Q: The target is an Fe2OG dioxygenase domain-containing protein from Bacteroidota.

Target sequence: MNNLLPKDGTVHYYGKIFTEEQSEIYYVKLLKEINWQHDVVKIFGKEITTKRKVAFLGDEGISYKYSGKTKIAENWLKFILEIKSTVEQISGEKFNACLLNYYHNGSEAMSWHSDNEKEILKHSAIASISFGAERKFGFKHNFSKEEISLMLENGSLLIMKDETQIYWKHKLYTNAKITEPRVNLTFRTILND

Starting minibinder: QELTEEELAEELQKSRKEVRNVYDGDDEESIDKAIADLVADDPEFVASLPSQMRAFIEEQRRK

Here is the predicted structure of the unmutated complex.
Amino acid sequence: MNNLLPKDGTVHYYGKIFTEEQSEIYYVKLLKEINWQHDVVKIFGKEITTKRKVAFLGDEGISYKYSGKTKIAENWLKFILEIKSTVEQISGEKFNACLLNYYHNGSEAMSWHSDNEKEILKHSAIASISFGAERKFGFKHNFSKEEISLMLENGSLLIMKDETQIYWKHKLYTNAKITEPRVNLTFRTILND
Amino acid sequence: QELTEEELAEELQKSRKEVRNVYDGDDEESIDKAIADLVADDPEFVASLPSQMRAFIEEQRRK
């Protein structure tokens, strides 16, 4: 497995890990069974509700802070545990939480950021599973400004680990031509103190 | 309601982090403009802000 990053971290793209048929089954279940909620952020103290929807699942007692608010993980669903088990078997990693993002179309995205919340175990693997519309995803080095991008396919696995969240930002690009949803599952290792 | 320069910088840094969750911008210069644009649609909220924040909003919207 070749590292996509030239330095200062590790990113492996495994490609599709589910059949097209199984990806469709999981995609439909994700749209129907997840308790999706709009996220709320504060900008200059003003609460702004996102169009993007989120959910957070995890082991009992898992929580983390986001925008000064504590989010408590909901219980795992059986089909999410199936996905989690497949990802752990392929990667050799273990995860205790999953942040889910529902992008309704290509106008919903995320700008350059790192997954560097203090509750995330430092250097640990973060596994990103994509379903639905294929979207462009990029990495930019904090110092050299080098950029690398790829298309995240339906049913595909991307793993970020080691120093990646220290030295690189990542983003999901907009694409106005995309009208179909993308659902992303981001498995993580959360410290419970 | 006056802010120190450090208090303004701290609040701006918090808002920059948050705006990446709601705004699709490709460069860091557009992040500050997005902050200003997102709150400017609410003039009563803007009027309630410290003068330094209002000045920031006015400056970004001139660009």
């Amino acid at each position: 497995m070749n590292n996509l990053l030239p330095k200062d971290g590790t990113v492996h793209y495994y490609g599709k890990i589910f059949t097209e048929e199984q990806s469709e089954i999981y995609y439909v279940k994700l749209l129907k069974e997840i308790n999706w909620q709009h996220d709320v952020v504060k900008i200059f103290g003003k609460e702004i509700t996102t169009k993007r929807k989120v959910a957070f699942l995890g082991d009992e007692g898992i929580s983390y802070k986001y925008s000064g608010k504590t989010k408590i993980a909901e219980n795992w669903l059986k089909f999410i545990l199936e996905i989690k088990s497949t990802v752990e078997q392929i990667s050799g990693e273990k995860f205790n939480a999953c942040l889910l993002n529902y992008y309704h179309n290509g106008s919903e995205a995320m700008s350059w950021h790192s997954d560097n919340e203090k509750e995330i175990l430092k250097h640990s693997a973060i596994a990103s599973i994509s379903f639905g519309a294929e979207r462009k995803f990029g990495f930019k080095h904090n110092f050299s400004k080098e950029e690398i991008s790829l298309m995240l396919e339906n049913g595909s696995l991307l793993i970020m680990k080691d120093e990646t969240q220290i030295y690189w930002k990542h983003k999901l690009y907009t694409n106005a031509k995309i009208t179909e949803p993308r659902v992303n599952l981001t498995f993580r290792t959360i410290l419970n103190d | 309601q006056e802010l120190t320069e450090e208090e303004l910088a701290e609040e701006l840094q918090k808002s920059r982090k948050e705006v990446r969750n709601v705004y699709d911008g490709d460069d860091e210069e557009s992040i500050d403009k997005a902050i200003a644009d997102l709150v400017a649609d609410d003039p009563e909220f803007v009027a309630s802000l410290p003068s330094q924040m209002r000045a920031f909003i006015e400056e970004q919207r001139r660009k």

A: Every structure and binding outcome discussed here is computed, not measured.

Q: Tell me if p.Ser15Tyr with p.Asp24Leu compromises binding.

A: Yes, predicted binding suffers. Binder position 15 is in helix 1 and position 24 in a loop, but neither design docks convincingly, so contacts offer no explanation. The starting sequence remains the working design.

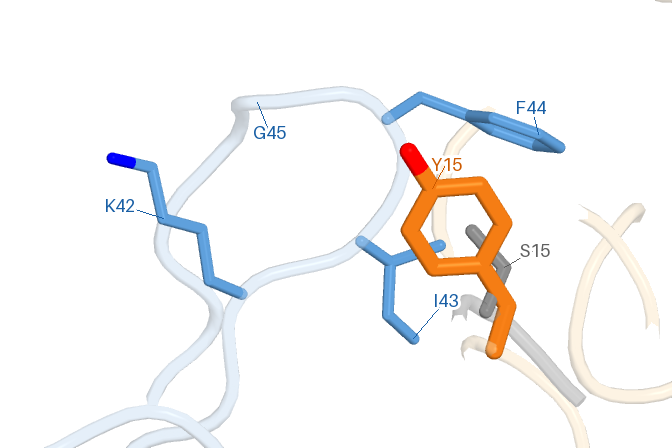
The p.Ser15Tyr edit near target Lys42, Ile43 and Phe44, with the old side chain gray, the new one orange and target residues blue. Dashes in these pictures mark polar contacts in a single prediction; the text follows the consensus of the predictions, so the two can differ.

Q: Is the p.Asn21Ile variant a poorer binder than the working design?

A: Yes, it is predicted to be poorer. With this helix 1 edit there is still no reliable placement to interpret. Asn21 stays.

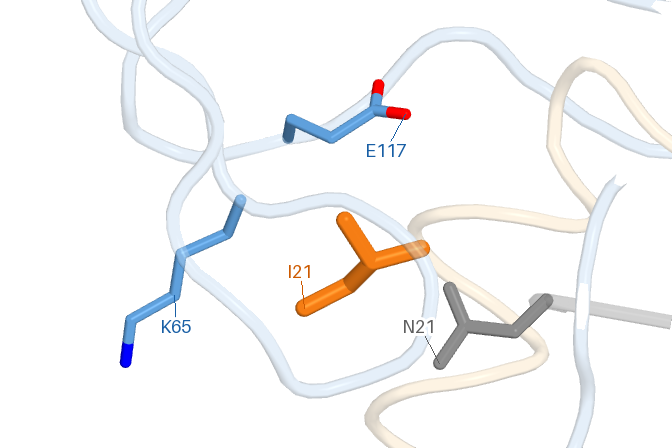
The p.Asn21Ile edit with target Lys65 and Glu117.

Q: Do p.Leu38Asp and p.Val39Tyr together weaken or strengthen the grip?

A: They weaken the modelled grip. Helix 2 exchanges two aliphatic side chains for a charge and a ring, but the docking remains too uncertain to show why that hurts. Both are dropped.

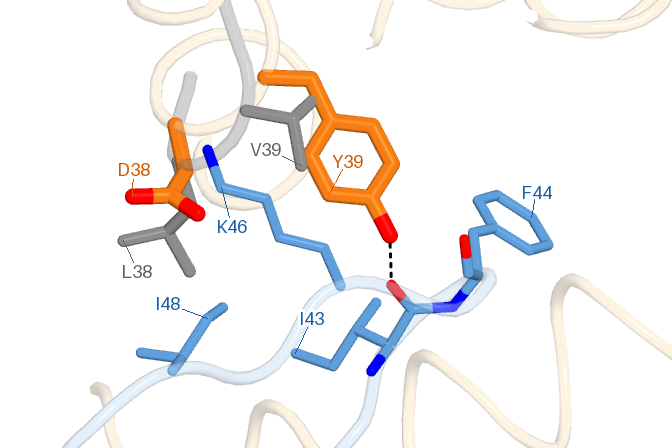
The p.Leu38Asp and p.Val39Tyr edits near target Ile43, Phe44 and Ile48.

Q: Characterise the outcome of p.Glu18Ser.

A: Predicted binding improves, and a credible pose emerges. Ser18, in binder helix 1, rests against target Lys42 and hydrogen-bonds to its backbone. A short side chain probably lets the helix approach that strand more closely than glutamate did. The working design takes this edit.

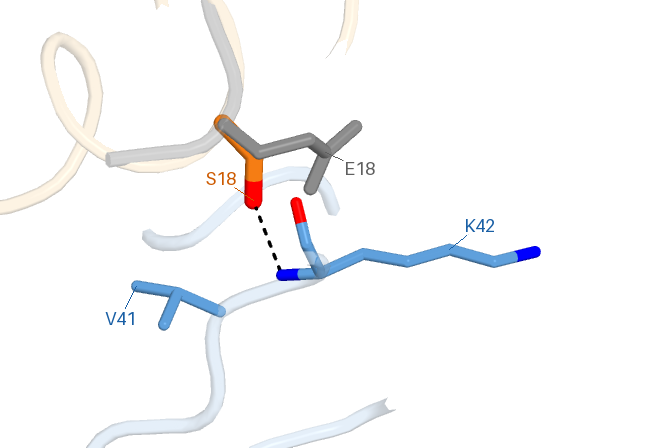
The p.Glu18Ser edit with target Val41 and Lys42.

Q: Is p.Asp24Gly with p.Met53Gln an upgrade?

A: Yes, a large predicted upgrade, and both are kept. Binder Asp24 lay against target His113, close to the like charges of Asp115 and Glu117. Glycine only grazes that loop, while binder Tyr23 and Gly25 gain backbone hydrogen bonds to target Ser111 and Trp112. Tyr23 also takes up a contact with target Val41 as binder Val19 loses its own.

In helix 4, Gln53 touches target Phe44 as methionine did. Relieved repulsion and a more flexible loop are plausible causes, though neither edit appears alone.

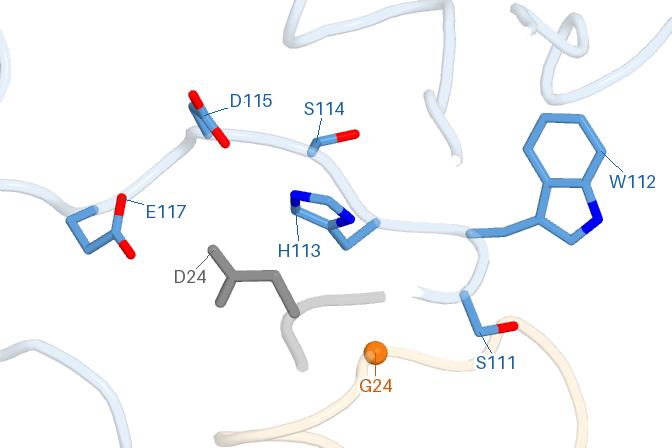
The p.Asp24Gly edit beside target His113, Asp115 and Glu117.

Q: What affinity change is expected from p.Ser18Lys with p.Leu49Trp?

A: A predicted decrease, so neither stays. Lys18 forfeits serine's hydrogen bond to target Lys42. Trp49, in a binder loop, extends leucine's Phe44 contact to target Ile43, Lys46 and Ile48, but binder Ile35 leaves Phe44, and binder Asp42 and Phe45 lose Lys46. The bulky ring may displace its neighbours.

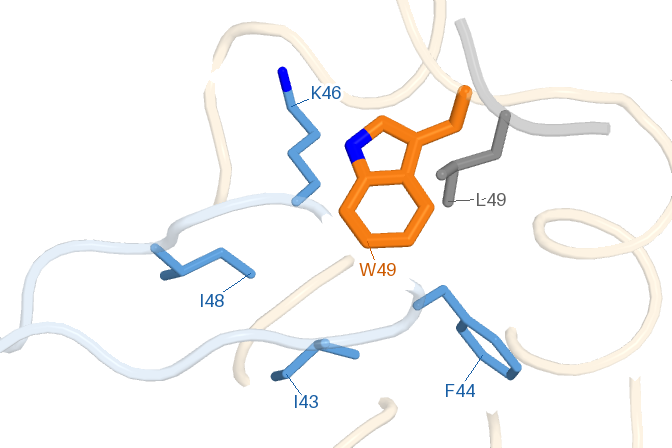
The p.Leu49Trp edit with target Ile43, Phe44, Lys46 and Ile48.

Q: Tell me if p.Tyr23Asn compromises binding.

A: Yes, severely in the prediction, and no dependable pose remains. Tyr23, in binder helix 1, lay against target Val41 and Thr50 and paired its backbone with Ser111. Small, polar asparagine presumably cannot replace the ring as an anchor. Tyrosine stays.

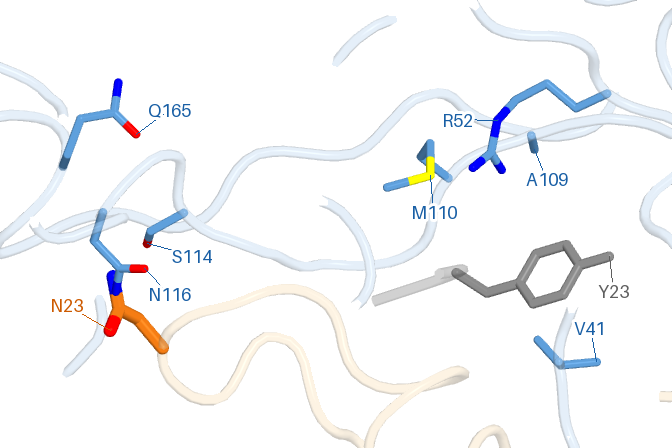
The p.Tyr23Asn edit near target Val41, Arg52 and Met110.

Q: Is the variant with p.Phe45Gln and p.Gln53Tyr a poorer binder?

A: No, it is predicted to be about equivalent. In binder helix 3, Phe45 touched target Phe44 and Lys46, whereas glutamine touches Ile48. Tyr53 keeps the Phe44 contact. Target Lys46 trades a salt bridge with binder Asp42 for a hydrogen bond with binder Ser48, so gains and losses may cancel. The working design is unchanged.

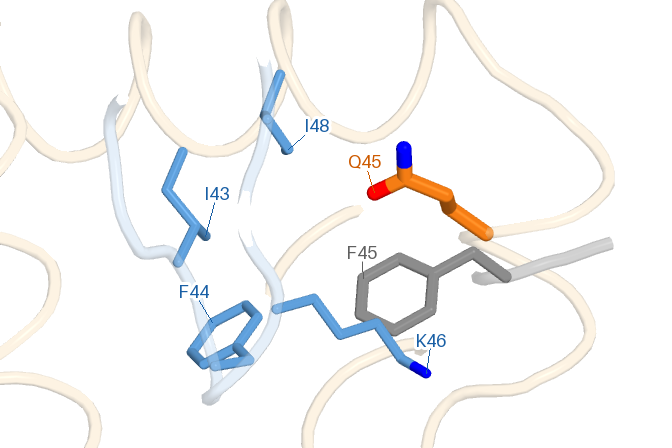
The p.Phe45Gln edit with target Phe44, Lys46 and Ile48.

Q: Do p.Asn21Asp and p.Ile31Gln weaken or strengthen the grip?

A: They strengthen the modelled grip, and both carry forward. Binder Asn21 only brushed target Ser67; aspartate settles against it and hydrogen-bonds through its backbone to target Tyr66. Position 31, in helix 2, makes no lasting target contact either way. That points toward Asp21, although an indirect effect of Gln31 is possible.

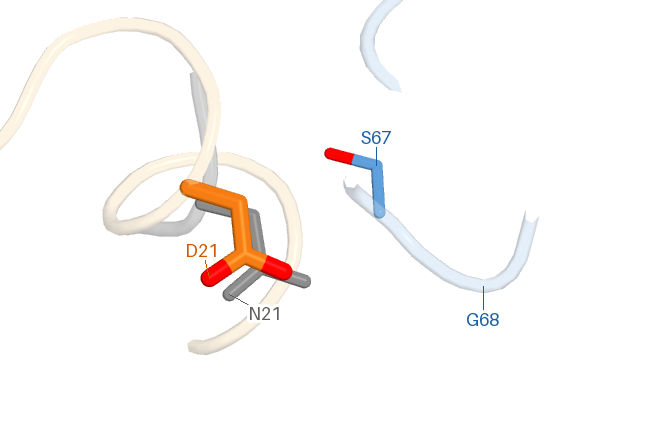
The p.Asn21Asp edit with target Ser67 and Gly68.

Q: Characterise the outcome of p.Val39Leu with p.Gln53Met.

A: Predicted binding is essentially unchanged, and neither is adopted. Leu39 reaches target Phe44 as well as valine's partner, Ile43. Met53 touches Phe44 as glutamine did, and binder Leu12 joins in. Extra hydrophobic contact here evidently guarantees no gain.

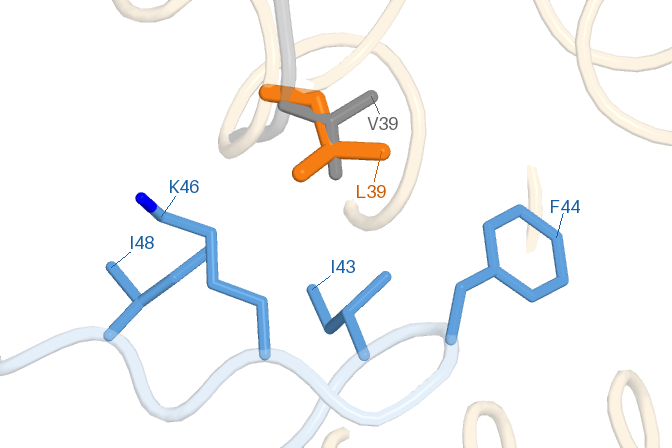
The p.Val39Leu edit with target Ile43 and Phe44.

Q: Is p.Val22Ala with p.Phe45Trp an upgrade?

A: Yes, a predicted upgrade, and both enter the working design. In helix 1, Ala22 gives up valine's contacts with target Asp39 and Val41, but keeps a backbone hydrogen bond to Arg52 and adds one to Tyr66. Trp45 spans target Phe44 and Lys46, where phenylalanine in the working design touched only Lys46.

Binder Leu12 gains Phe44 and binder Arg20 hydrogen-bonds to target Ser114 and Asn116, while binder Asp21 stops resting on Ser67. A closer-seated helix, the broader ring or both could be responsible.

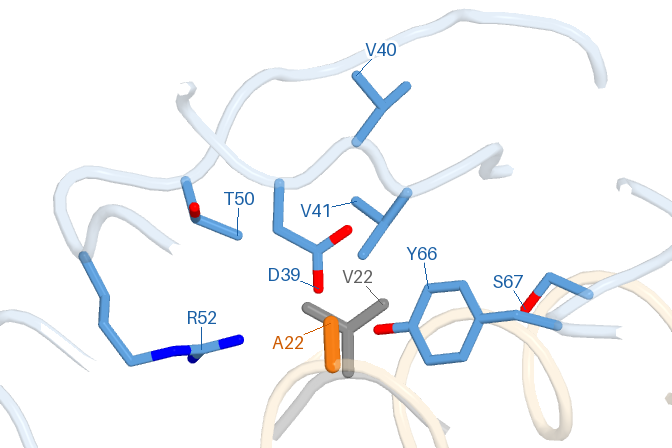
The p.Val22Ala edit with target Asp39, Val41, Arg52 and Tyr66.

Q: What affinity change is expected from p.Asp26Tyr with p.Ile35Phe?

A: A large predicted decrease, so both are discarded. Asp26, in the binder loop, formed a salt bridge with target Lys169 and hydrogen bonds to the backbones of Trp112 and Ser114. Tyrosine loses these and lies against Met110, Ser111 and His113, bonding to Ser111's backbone. Binder Arg20 also loses target Ser114, Asn116 and Glu117. Phe35, in helix 2, retains isoleucine's partners, target Ile43 and Phe44, making the disrupted polar network the likelier cause.

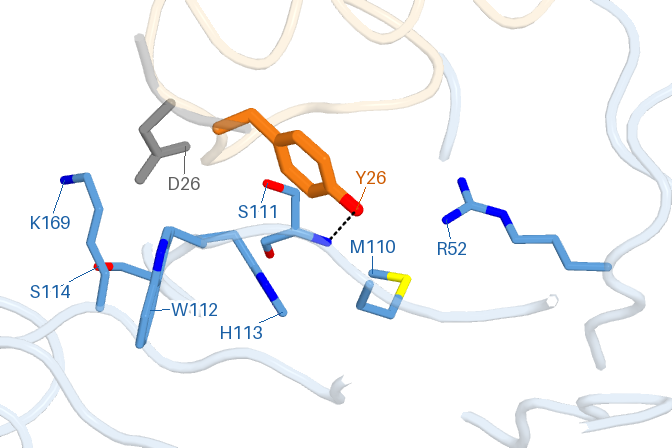
The p.Asp26Tyr edit with target Ser111, Trp112, Ser114 and Lys169.

Q: Tell me if p.Tyr23Lys compromises binding.

A: Yes, predicted binding falls sharply, so Tyr23 stays. Lysine abandons target Val41, Thr50 and Ser111 for Met110 and His113, a hydrogen bond to Ser114 and a salt bridge with Glu117. Binder Arg20 loses its bonds to Ser114 and Asn116. The new charge pair apparently cannot make up for the missing ring.

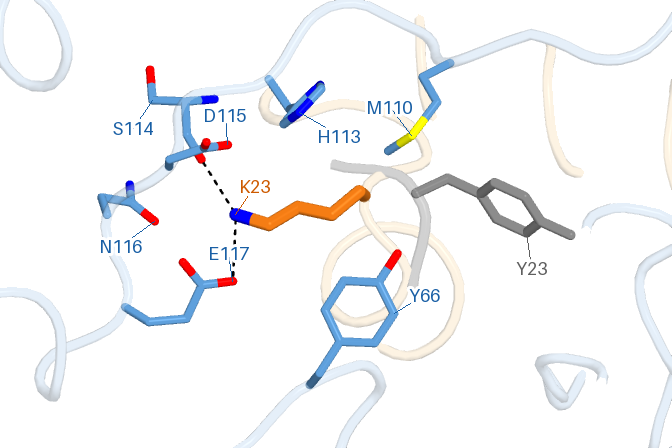
The p.Tyr23Lys edit with target Met110, His113, Ser114 and Glu117.

Q: Is the variant with p.Asp42Asn and p.Phe56Gln a poorer binder?

A: Yes, it is predicted to be poorer, and it is set aside. Neutral Asn42, in a binder loop, loses the salt bridge to target Lys46 and touches Ile48. Gln56, in helix 4, still meets target Phe44, but without a ring. Other contacts shuffle, with binder Ser15, Val19 and Tyr23 losing target Phe44, Ile43 and Val41 respectively. Either edit could contribute.

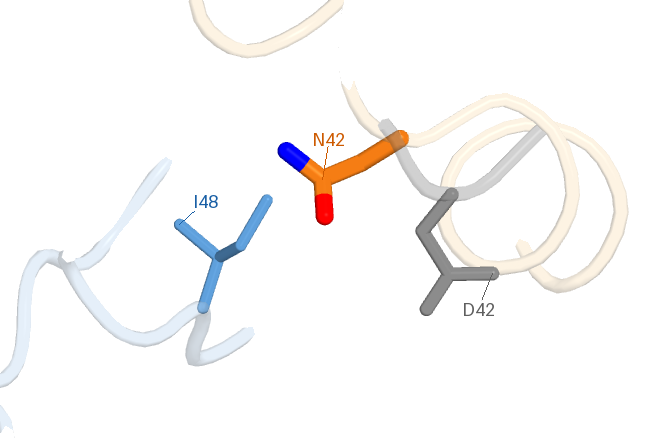
The p.Asp42Asn edit with target Ile48.

Q: Does p.Ser18Leu weaken or strengthen the grip?

A: It greatly weakens the modelled grip, so Ser18 stays. Serine nestled against target Val41 and Lys42, bonding to the latter's backbone; leucine only skims Lys42 and Ser67. Binder Leu12 also loses target Phe44, and binder Ser15 and Arg20 lose hydrogen bonds to Phe44 and Ser114. Together with glutamate and lysine, this suggests that the site suits a small hydrogen-bond donor.

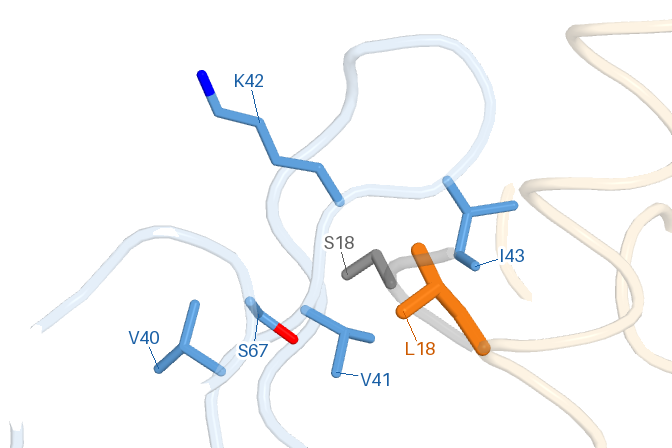
The p.Ser18Leu edit with target Val41, Lys42 and Ser67.

Q: Which design comes out best?

A: The one carrying p.Glu18Ser, p.Asn21Asp, p.Val22Ala, p.Asp24Gly, p.Ile31Gln, p.Phe45Trp and p.Met53Gln. It is predicted to bind far better than the start, with a confidently modelled interface.

Final sequence: QELTEEELAEELQKSRKSVRDAYGGDDEESQDKAIADLVADDPEWVASLPSQQRAFIEEQRRK

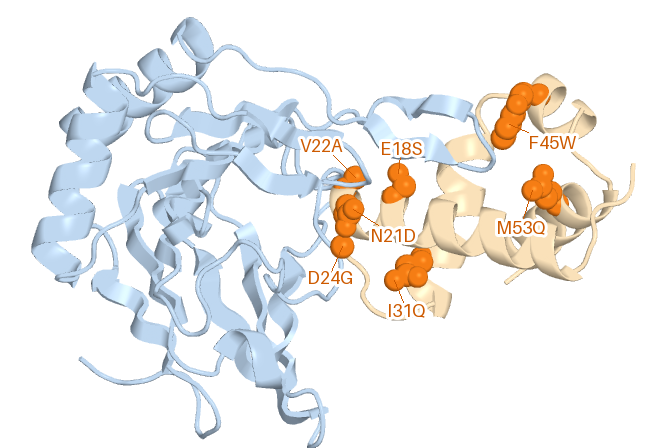
The final complex, with the target pale blue, the binder pale orange and side chains that differ from the start as orange spheres.

Q: What does this target want from a binder?

A: The predictions favor a largely hydrophobic cradle around target Ile43 and Phe44, including binder Leu12, Val19, Ile35, Leu38, Val39, Trp45, Leu49, Phe56 and Ile57. Position 53 appears tolerant.

Single edits give the firmest preferences: a small hydrogen-bonding serine at binder position 18, against target Lys42, and a tyrosine ring at 23, against Val41 and Thr50. Paired edits suggest aspartate at 21 near target Ser67, with small residues at 22 and 24 allowing nearby backbone hydrogen bonds. The modelled charge pairs join binder Arg20, Asp26 and Asp42 to target Glu117, Lys169 and Lys46 respectively.

The predictions argue against larger side chains at 18 and against replacing the ring at 23 with a polar or charged group. More tentatively, they disfavor an acid at 24, extra bulk at 49 and removing the charges at 26 and 42.